An arginine on a strand of the bacterial tRNA-specific adenosine deaminase stood out at this site, offering a binder its charge, its long side chain and its backbone. The starting design was an 80-residue minibinder.

Target sequence: MTPFFKPMDIQKPRHEFFMQQALKEAQKAFDAGEIPIGAVLVEDGKIIARAYNTRQKTRNPLHHAEMIVLTKAGKKKKDWRLTNTTLYVTLEPCPMCLGALLQARVGTLVFGCADPKRQSDTGENPPVSPFCKGGQIELPSLFPPLQKGDTGGFFPSLKGIKSIHGNNHTLQIIGSILEKECAMILQEFFKQKRKTSHFKLKKTV

Starting binder: DDDDDDDDEDEEKRNREVEKELRKFVKEQLKIIKKKMRKYKKENGHIAEDDVRELIRKFIKAYGTAYKKEAQELKKVADQ

In silico complex, binder last:
């Protein structure tokens, strides 16, 4: 006996709806010359906080979209615990933001795309890759391979991380929601930066 | 941080607009679900009560308690 509605995925259309709102935030970052990462935090079907990346504008390396959203939500709720919330963010969170989500007791993380800018920019390693060859400004002979213990791809390494509050809190993680759209806005942003960098070549000089 | 009080009002306005968009989206999702339920009933005679109850629970969890009444419409479709 096969339940007709068990295969029906109610969650994906809902996640796509809210990821589209996070993408609108990412567009604001794009228009402001910031890396286009956007986020919204949802509780009981309502957006309780929204933000986009403002690191360059505010000259603050911690002003990732996720961090700003969590700060806004805590102020609004007057509570550091953001239980029963879902964070939508257009790009896979970095280790700092993943730690912040765990600390804030966010229930679910939904992200758009994995770190495609590393794959599209360098092909092998992060933008400051230790394996750049050919006399670049990098220091390739002084660093180990980044595959082991690197800061990229922390999404899988969180599988082994216990809840900061012991075993009574876990973060559910869902990826690849509007993945192509989230990747496209990043690719377009770095395409524009690469065109400018092609004329200057200052990072390689 | 929150030095722009007028920006807080703009954010609230945008959130209210999203709420209107969500209501429209939820109505469309309900139409899709109801259509699938009616097809299932036509082919199988009925929908198990536990399956309807779980569907309603999942719907409310996905879209929020504001849509509890809309989710209950699924019961009417199941009851024929």
């Amino acid at each position: 006996m096969t339940p007709f509605f068990k295969p029906m995925d109610i969650q994906k259309p809902r996640h796509e709806f809210f990821m589209q709102q996070a993408l609108k935030e990412a567009q604001k970052a794009f228009d402001a010359g910031e890396i286009p990462i956007g986020a919204v935090l949802v509780e009981d079907g309502k957006i309780i906080a929204r933000a986009y990346n403002t690191r360059q504008k505010t000259r603050n390396p911690l002003h990732h979209a996720e961090m700003i959203v969590l700060t806004k939500a805590g102020k609004k709720k007057k509570d550091w615990r953001l239980t029963n919330t879902t964070l939508y963010v257009t790009l896979e969170p970095c280790p700092m933001c993943l730690g912040a989500l765990l600390q804030a007791r966010v229930g679910t993380l939904v992200f758009g795309c994995a770190d495609p800018k590393r794959q599209s920019d360098t092909g092998e390693n992060p933008p400051v890759s230790p394996f750049c060859k050919g006399g670049q400004i990098e220091l390739p002979s002084l660093f180990p391979p980044l595959q082991k213990g690197d800061t990229g791809g922390f999404f899988p390494s969180l599988k082994g991380i216990k809840s900061i509050h012991g075993n009574n809190h876990t973060l559910q993680i869902i990826g690849s929601i509007l993945e192509k759209e989230c990747a496209m806005i990043l690719q377009e942003f770095f395409k524009q930066k690469r065109k400018t960098s092609h004329f200057k070549l200052k990072k390689t000089v | 941080d929150d030095d722009d009080d007028d920006d807080d009002e703009d954010e609230e306005k945008r959130n209210r607009e999203v709420e209107k968009e969500l209501r429209k989206f939820v109505k469309e999702q309900l139409k899709i679900i109801k259509k699938k339920m009616r097809k299932y009933k036509k082919e199988n005679g009925h929908i198990a009560e536990d399956d309807v109850r779980e569907l309603i629970r999942k719907f409310i969890k996905a879209y929020g308690t504001a849509y509890k009444k809309e989710a209950q419409e699924l019961k009417k479709v199941a009851d024929q």

That arginine was R50. The binder's first helix ran past it and across target F17, F18 and P13 toward F4 and F5, while its second helix and the following loop met target I10, R14 and D44. Every structure and outcome here was computed, not measured.

## Variant 1

Applied to the starting sequence, E11Y/V18I/G64K was predicted to disfavor binding strongly, and no reliable pose emerged. Binder E11 had hydrogen-bonded to the target's R50 backbone and formed a salt bridge with K72, while V18 lay against target F17, Q21 and I47. All three replacements were bulkier, so crowding was plausible, though none could be singled out.

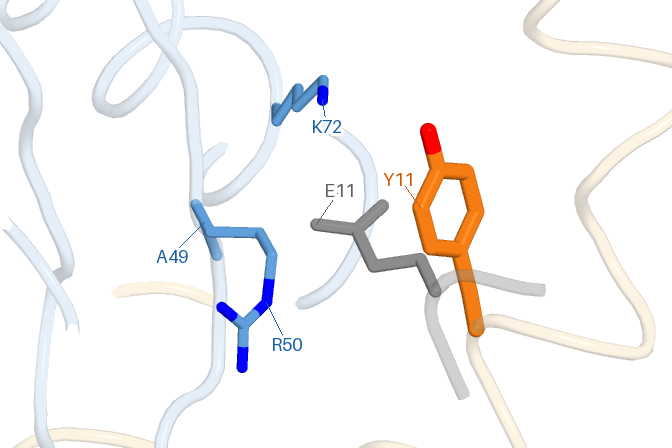
E11Y laid onto the parent's pose near target A49, R50 and K72, with the old side chain gray, the new orange and target residues blue. Throughout, dashed lines are the polar contacts of just the one model drawn; the description keeps to bonds found in a majority of the models.

## Variant 2

F25W/I32K greatly reduced predicted binding relative to the parent sequence. In the first helix, W25 kept the phenylalanine's contacts with target P13 and F17, and position 32 still only grazed target M8. Binder E11 lost its salt bridge to target K72, but other contacts appeared, leaving the size of the drop unexplained.

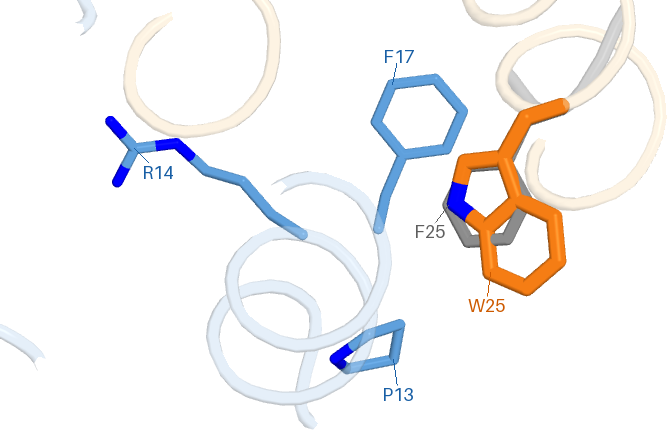
F25W beside target P13, R14 and F17.

## Variant 3

The model suggested that L22R/G64T left affinity far lower, with no dependable placement of the binder. Binder L22 had rested on target F17 and F18, a greasy surface probably ill suited to a charge. Threonine may also have constrained the loop where G64 skimmed target D44 and G45.

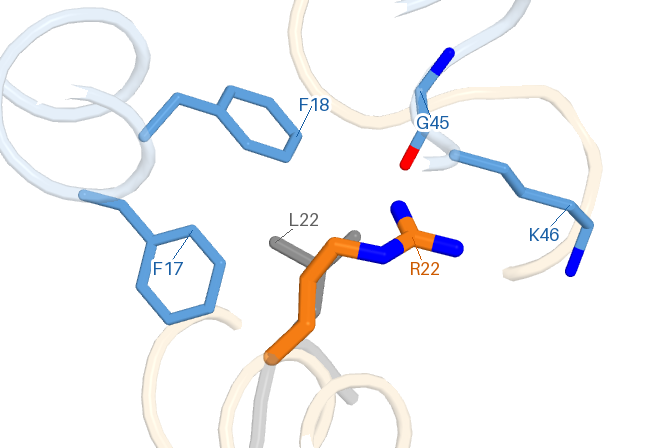
L22R with target F17, F18, G45 and K46.

## Variant 4

I33M/D51Y was computed to disfavor binding heavily, and the complex could not be modelled with confidence. Binder I33 had leaned on target M8, whereas D51, in the second helix, had no lasting partner. These sparse contacts did not explain the result.

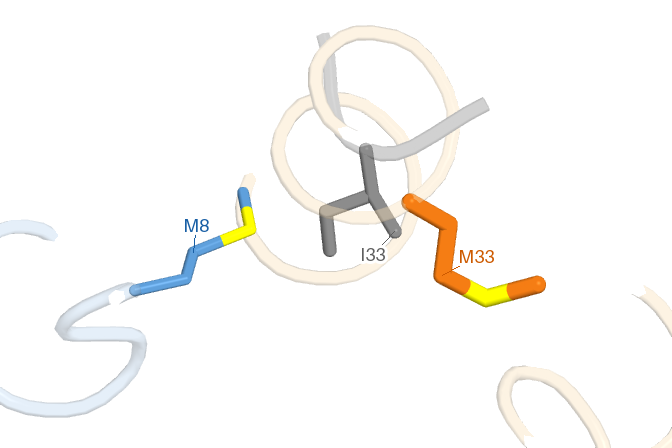
I33M laid onto the parent's pose beside target M8.

## Variant 5

D1K/I32L did essentially nothing to predicted binding, and the parent sequence stayed. Binder position 1 remained free of steady contacts, and L32 gave up a faint touch on target M8. Elsewhere, binder D4 gained a salt bridge to target K75 while E11 lost its bond to the R50 backbone. Both substituted positions appeared peripheral.

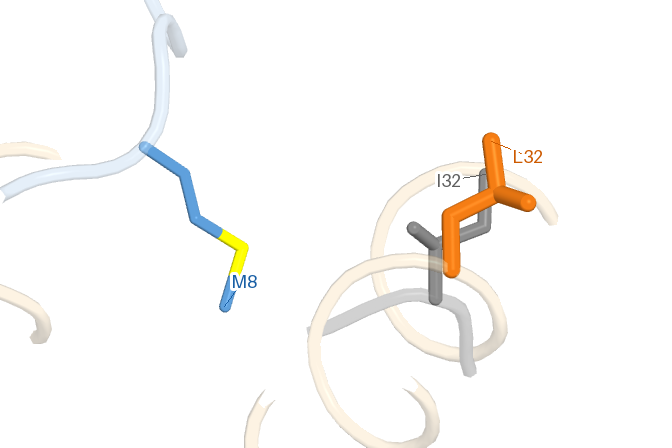
I32L near target M8.

## Variant 6

The model put affinity far lower after E11V/E19R/I32A and found no convincing pose. Valine could not reproduce binder E11's polar bonds to target R50 and K72. Binder E19 had only brushed target K46, but arginine there might have repelled it. Position 32 had offered little contact to lose.

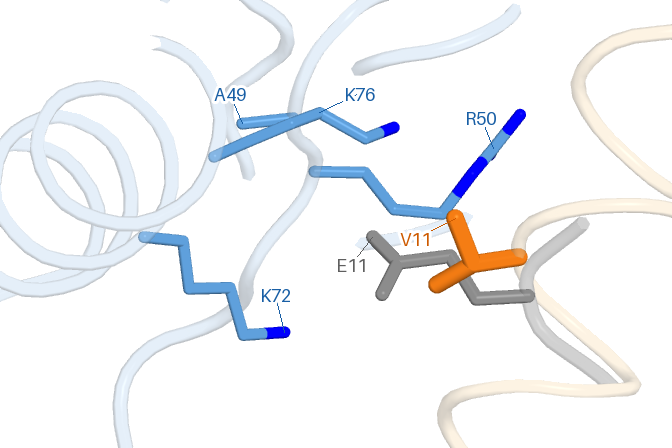
E11V laid onto the parent's pose near target A49, R50, K72 and K76.

## Variant 7

Applied to the parent sequence, E21K/A62L disfavored predicted binding. Binder K21 still lay on target F17, but a salt bridge with target K24 became a meeting of like charges. In the second helix, L62 kept its backbone bond to target R14 and added contact with I10 and Q11. Repulsion may have outweighed that extra packing, or leucine may have fitted poorly.

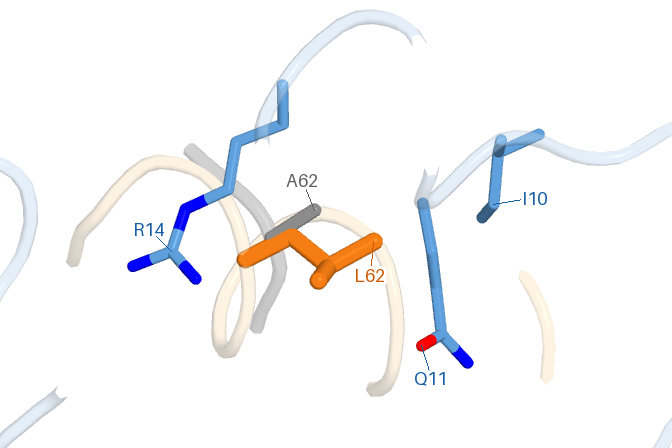
A62L among target I10, Q11 and R14.

## Variant 8

E11Q/V18T improved predicted binding, and this variant became the parent sequence. Binder Q11 kept its packing and backbone bond at target R50, while the salt bridge to target K72 passed to binder D7. T18, about the size of valine, retained the packing on target F17, Q21 and I47 and added hydrogen bonds to Q21 and R50. Its hydroxyl plausibly suited this partly polar spot, although the substitutions were never separated. Farther along, the binder lost some packing on target F5 and M8.

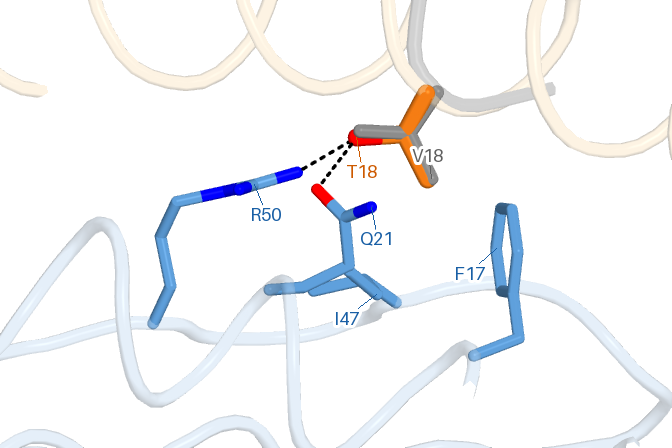
V18T among target F17, Q21, I47 and R50.

## Variant 9

The model suggested that L22P/A62S/Y63A left affinity much lower, and it could not settle on a pose. Proline probably disrupted the first helix where L22 had covered target F17 and F18. Binder A62 and Y63 had both packed against and hydrogen-bonded to target R14, and alanine removed the aromatic ring from that contact.

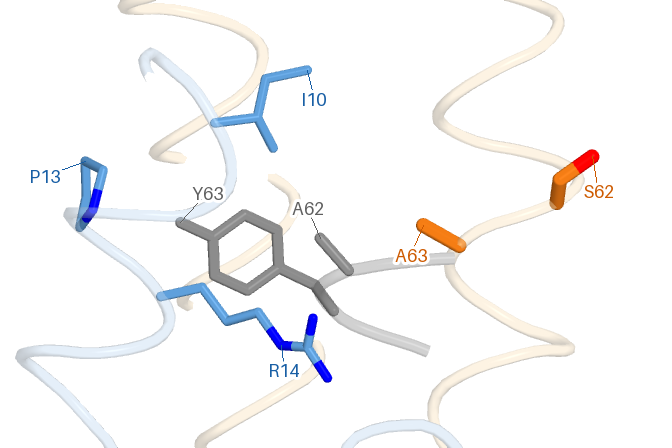
A62S and Y63A laid onto the parent's pose near target I10, P13 and R14.

## Variant 10

K58E/K61R/A66R was predicted to favor binding and was carried forward as the parent sequence. Binder K58 had scarcely reached target P7 and I10, whereas E58 packed against both and F5, and hydrogen-bonded to target Q11. R61 went from no steady contact to grazing target Q11 and R14. In the loop, R66 reached where alanine had not, bonding to the backbone of target D44 and G45 and lying against K46 despite their like charges. Arginine's hydrogen-bond donors suit backbone carbonyls, so either new anchor could have helped.

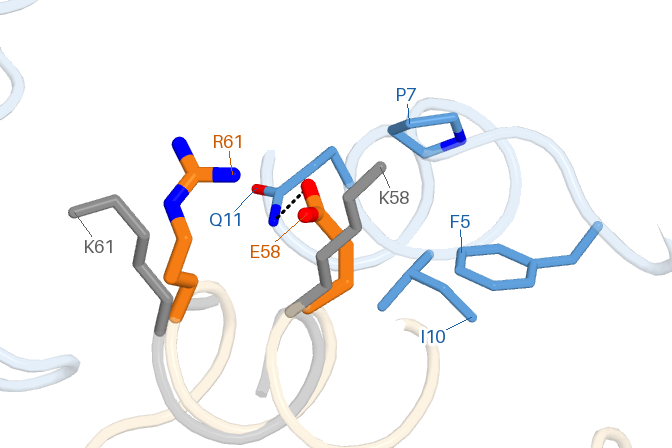
K58E and K61R with target F5, P7, I10 and Q11.

## Variant 11

D7Q/N15V sharply reduced predicted binding, leaving the binder's position uncertain. Neutral glutamine could not keep binder D7's salt bridge to target K72, and valine lacked the amide with which N15 had bonded to target R50. Either loss may have loosened the binder's amino-terminal end.

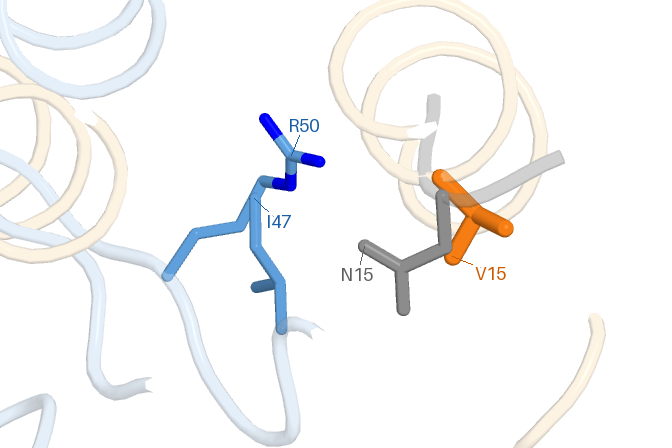
N15V laid onto the parent's pose beside target I47 and R50.

## Variant 12

Modelled affinity fell far below the parent's with I47L/L55F, and no trustworthy complex formed. Binder I47, in the loop between the helices, had touched target F4, while L55 nestled against F4, F5 and I10. Both replacements were hydrophobic, suggesting that shape mattered here too.

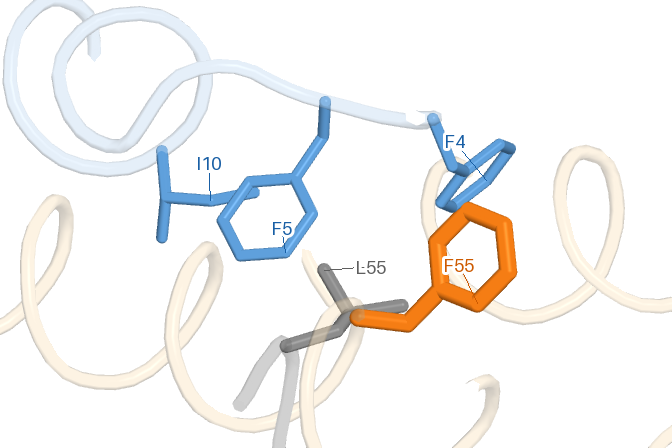
L55F laid onto the parent's pose among target F4, F5 and I10.

## Variant 13

Applied to the parent sequence, A62D/R66A strongly disfavored predicted binding. Binder D62 kept the backbone bond to target R14 and gained a salt bridge with it, but A66 lost the hold on target D44, G45 and K46. Binder E54 and E58 also slipped off target F5. The new charge pair apparently could not compensate.

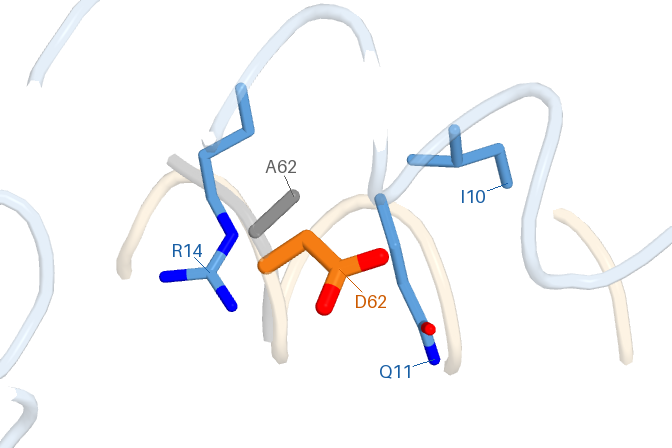
A62D with target I10, Q11 and R14.

## Variant 14

Y40I/I47L/E58T cut predicted binding steeply and yielded no credible pose. Binder Y40 and I47 had both contacted target F4, so that packing was altered from two positions at once. Threonine was probably too short to match binder E58's reach to target F5, P7, I10 and Q11.

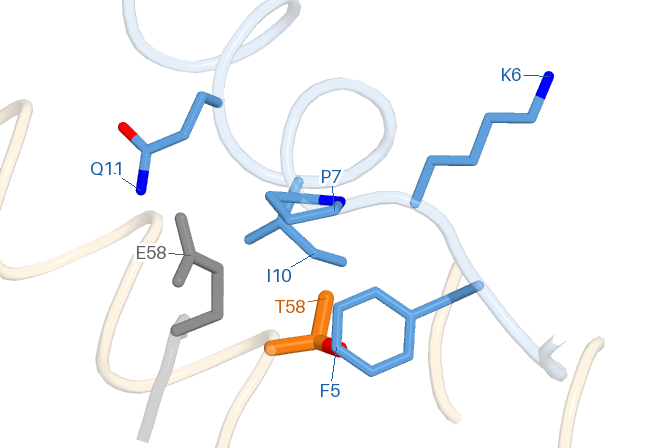
E58T laid onto the parent's pose near target F5, K6, P7, I10 and Q11.

## Variant 15

The model suggested that G64N/R66E left affinity far lower. The pose shifted, and neither new loop residue kept a steady contact. Glutamate could not donate binder R66's hydrogen bonds to the target's D44 and G45 backbone, and asparagine may have reshaped the loop. Distant contacts with target K72, F18 and F4 were also lost.

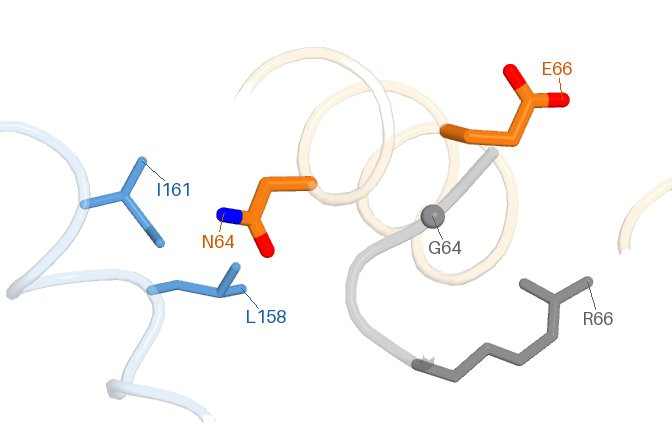
R66E and G64N, with the old binder laid onto the new pose, near target L158 and I161.

## The resulting design

Variant 10 was the best overall, carrying E11Q/V18T/K58E/K61R/A66R. Its predicted binding was far better than the start's, and its interface was modelled confidently.

Final binder: DDDDDDDDEDQEKRNRETEKELRKFVKEQLKIIKKKMRKYKKENGHIAEDDVRELIREFIRAYGTRYKKEAQELKKVADQ

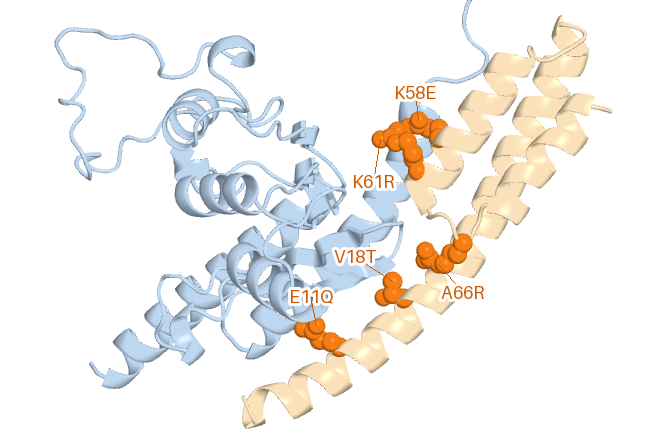
The final complex, with the target pale blue, the binder pale orange and side chains differing from the start as orange spheres.

The predictions favored polar partners around target R50: amides at binder positions 11 and 15 and a small hydroxyl-bearing side chain at 18. They favored acids at binder 7 and 21, facing target K72 and K24. Binder L22 and F25 covered the hydrophobic patch at target F17, while Y40, I47 and L55 gathered around target F4. Glutamate at binder 58 suited target Q11, small A62 and aromatic Y63 suited target R14, and arginine at 66 suited the backbone of target D44 and G45.

The predictions argued against hydrophobic replacements at binder 11 and 15, a positive charge at 21, charge or proline at 22, enlarging 25 or 55, and replacing A62, G64 or R66. Because substitutions always came in groups, these preferences remained inferences about individual positions.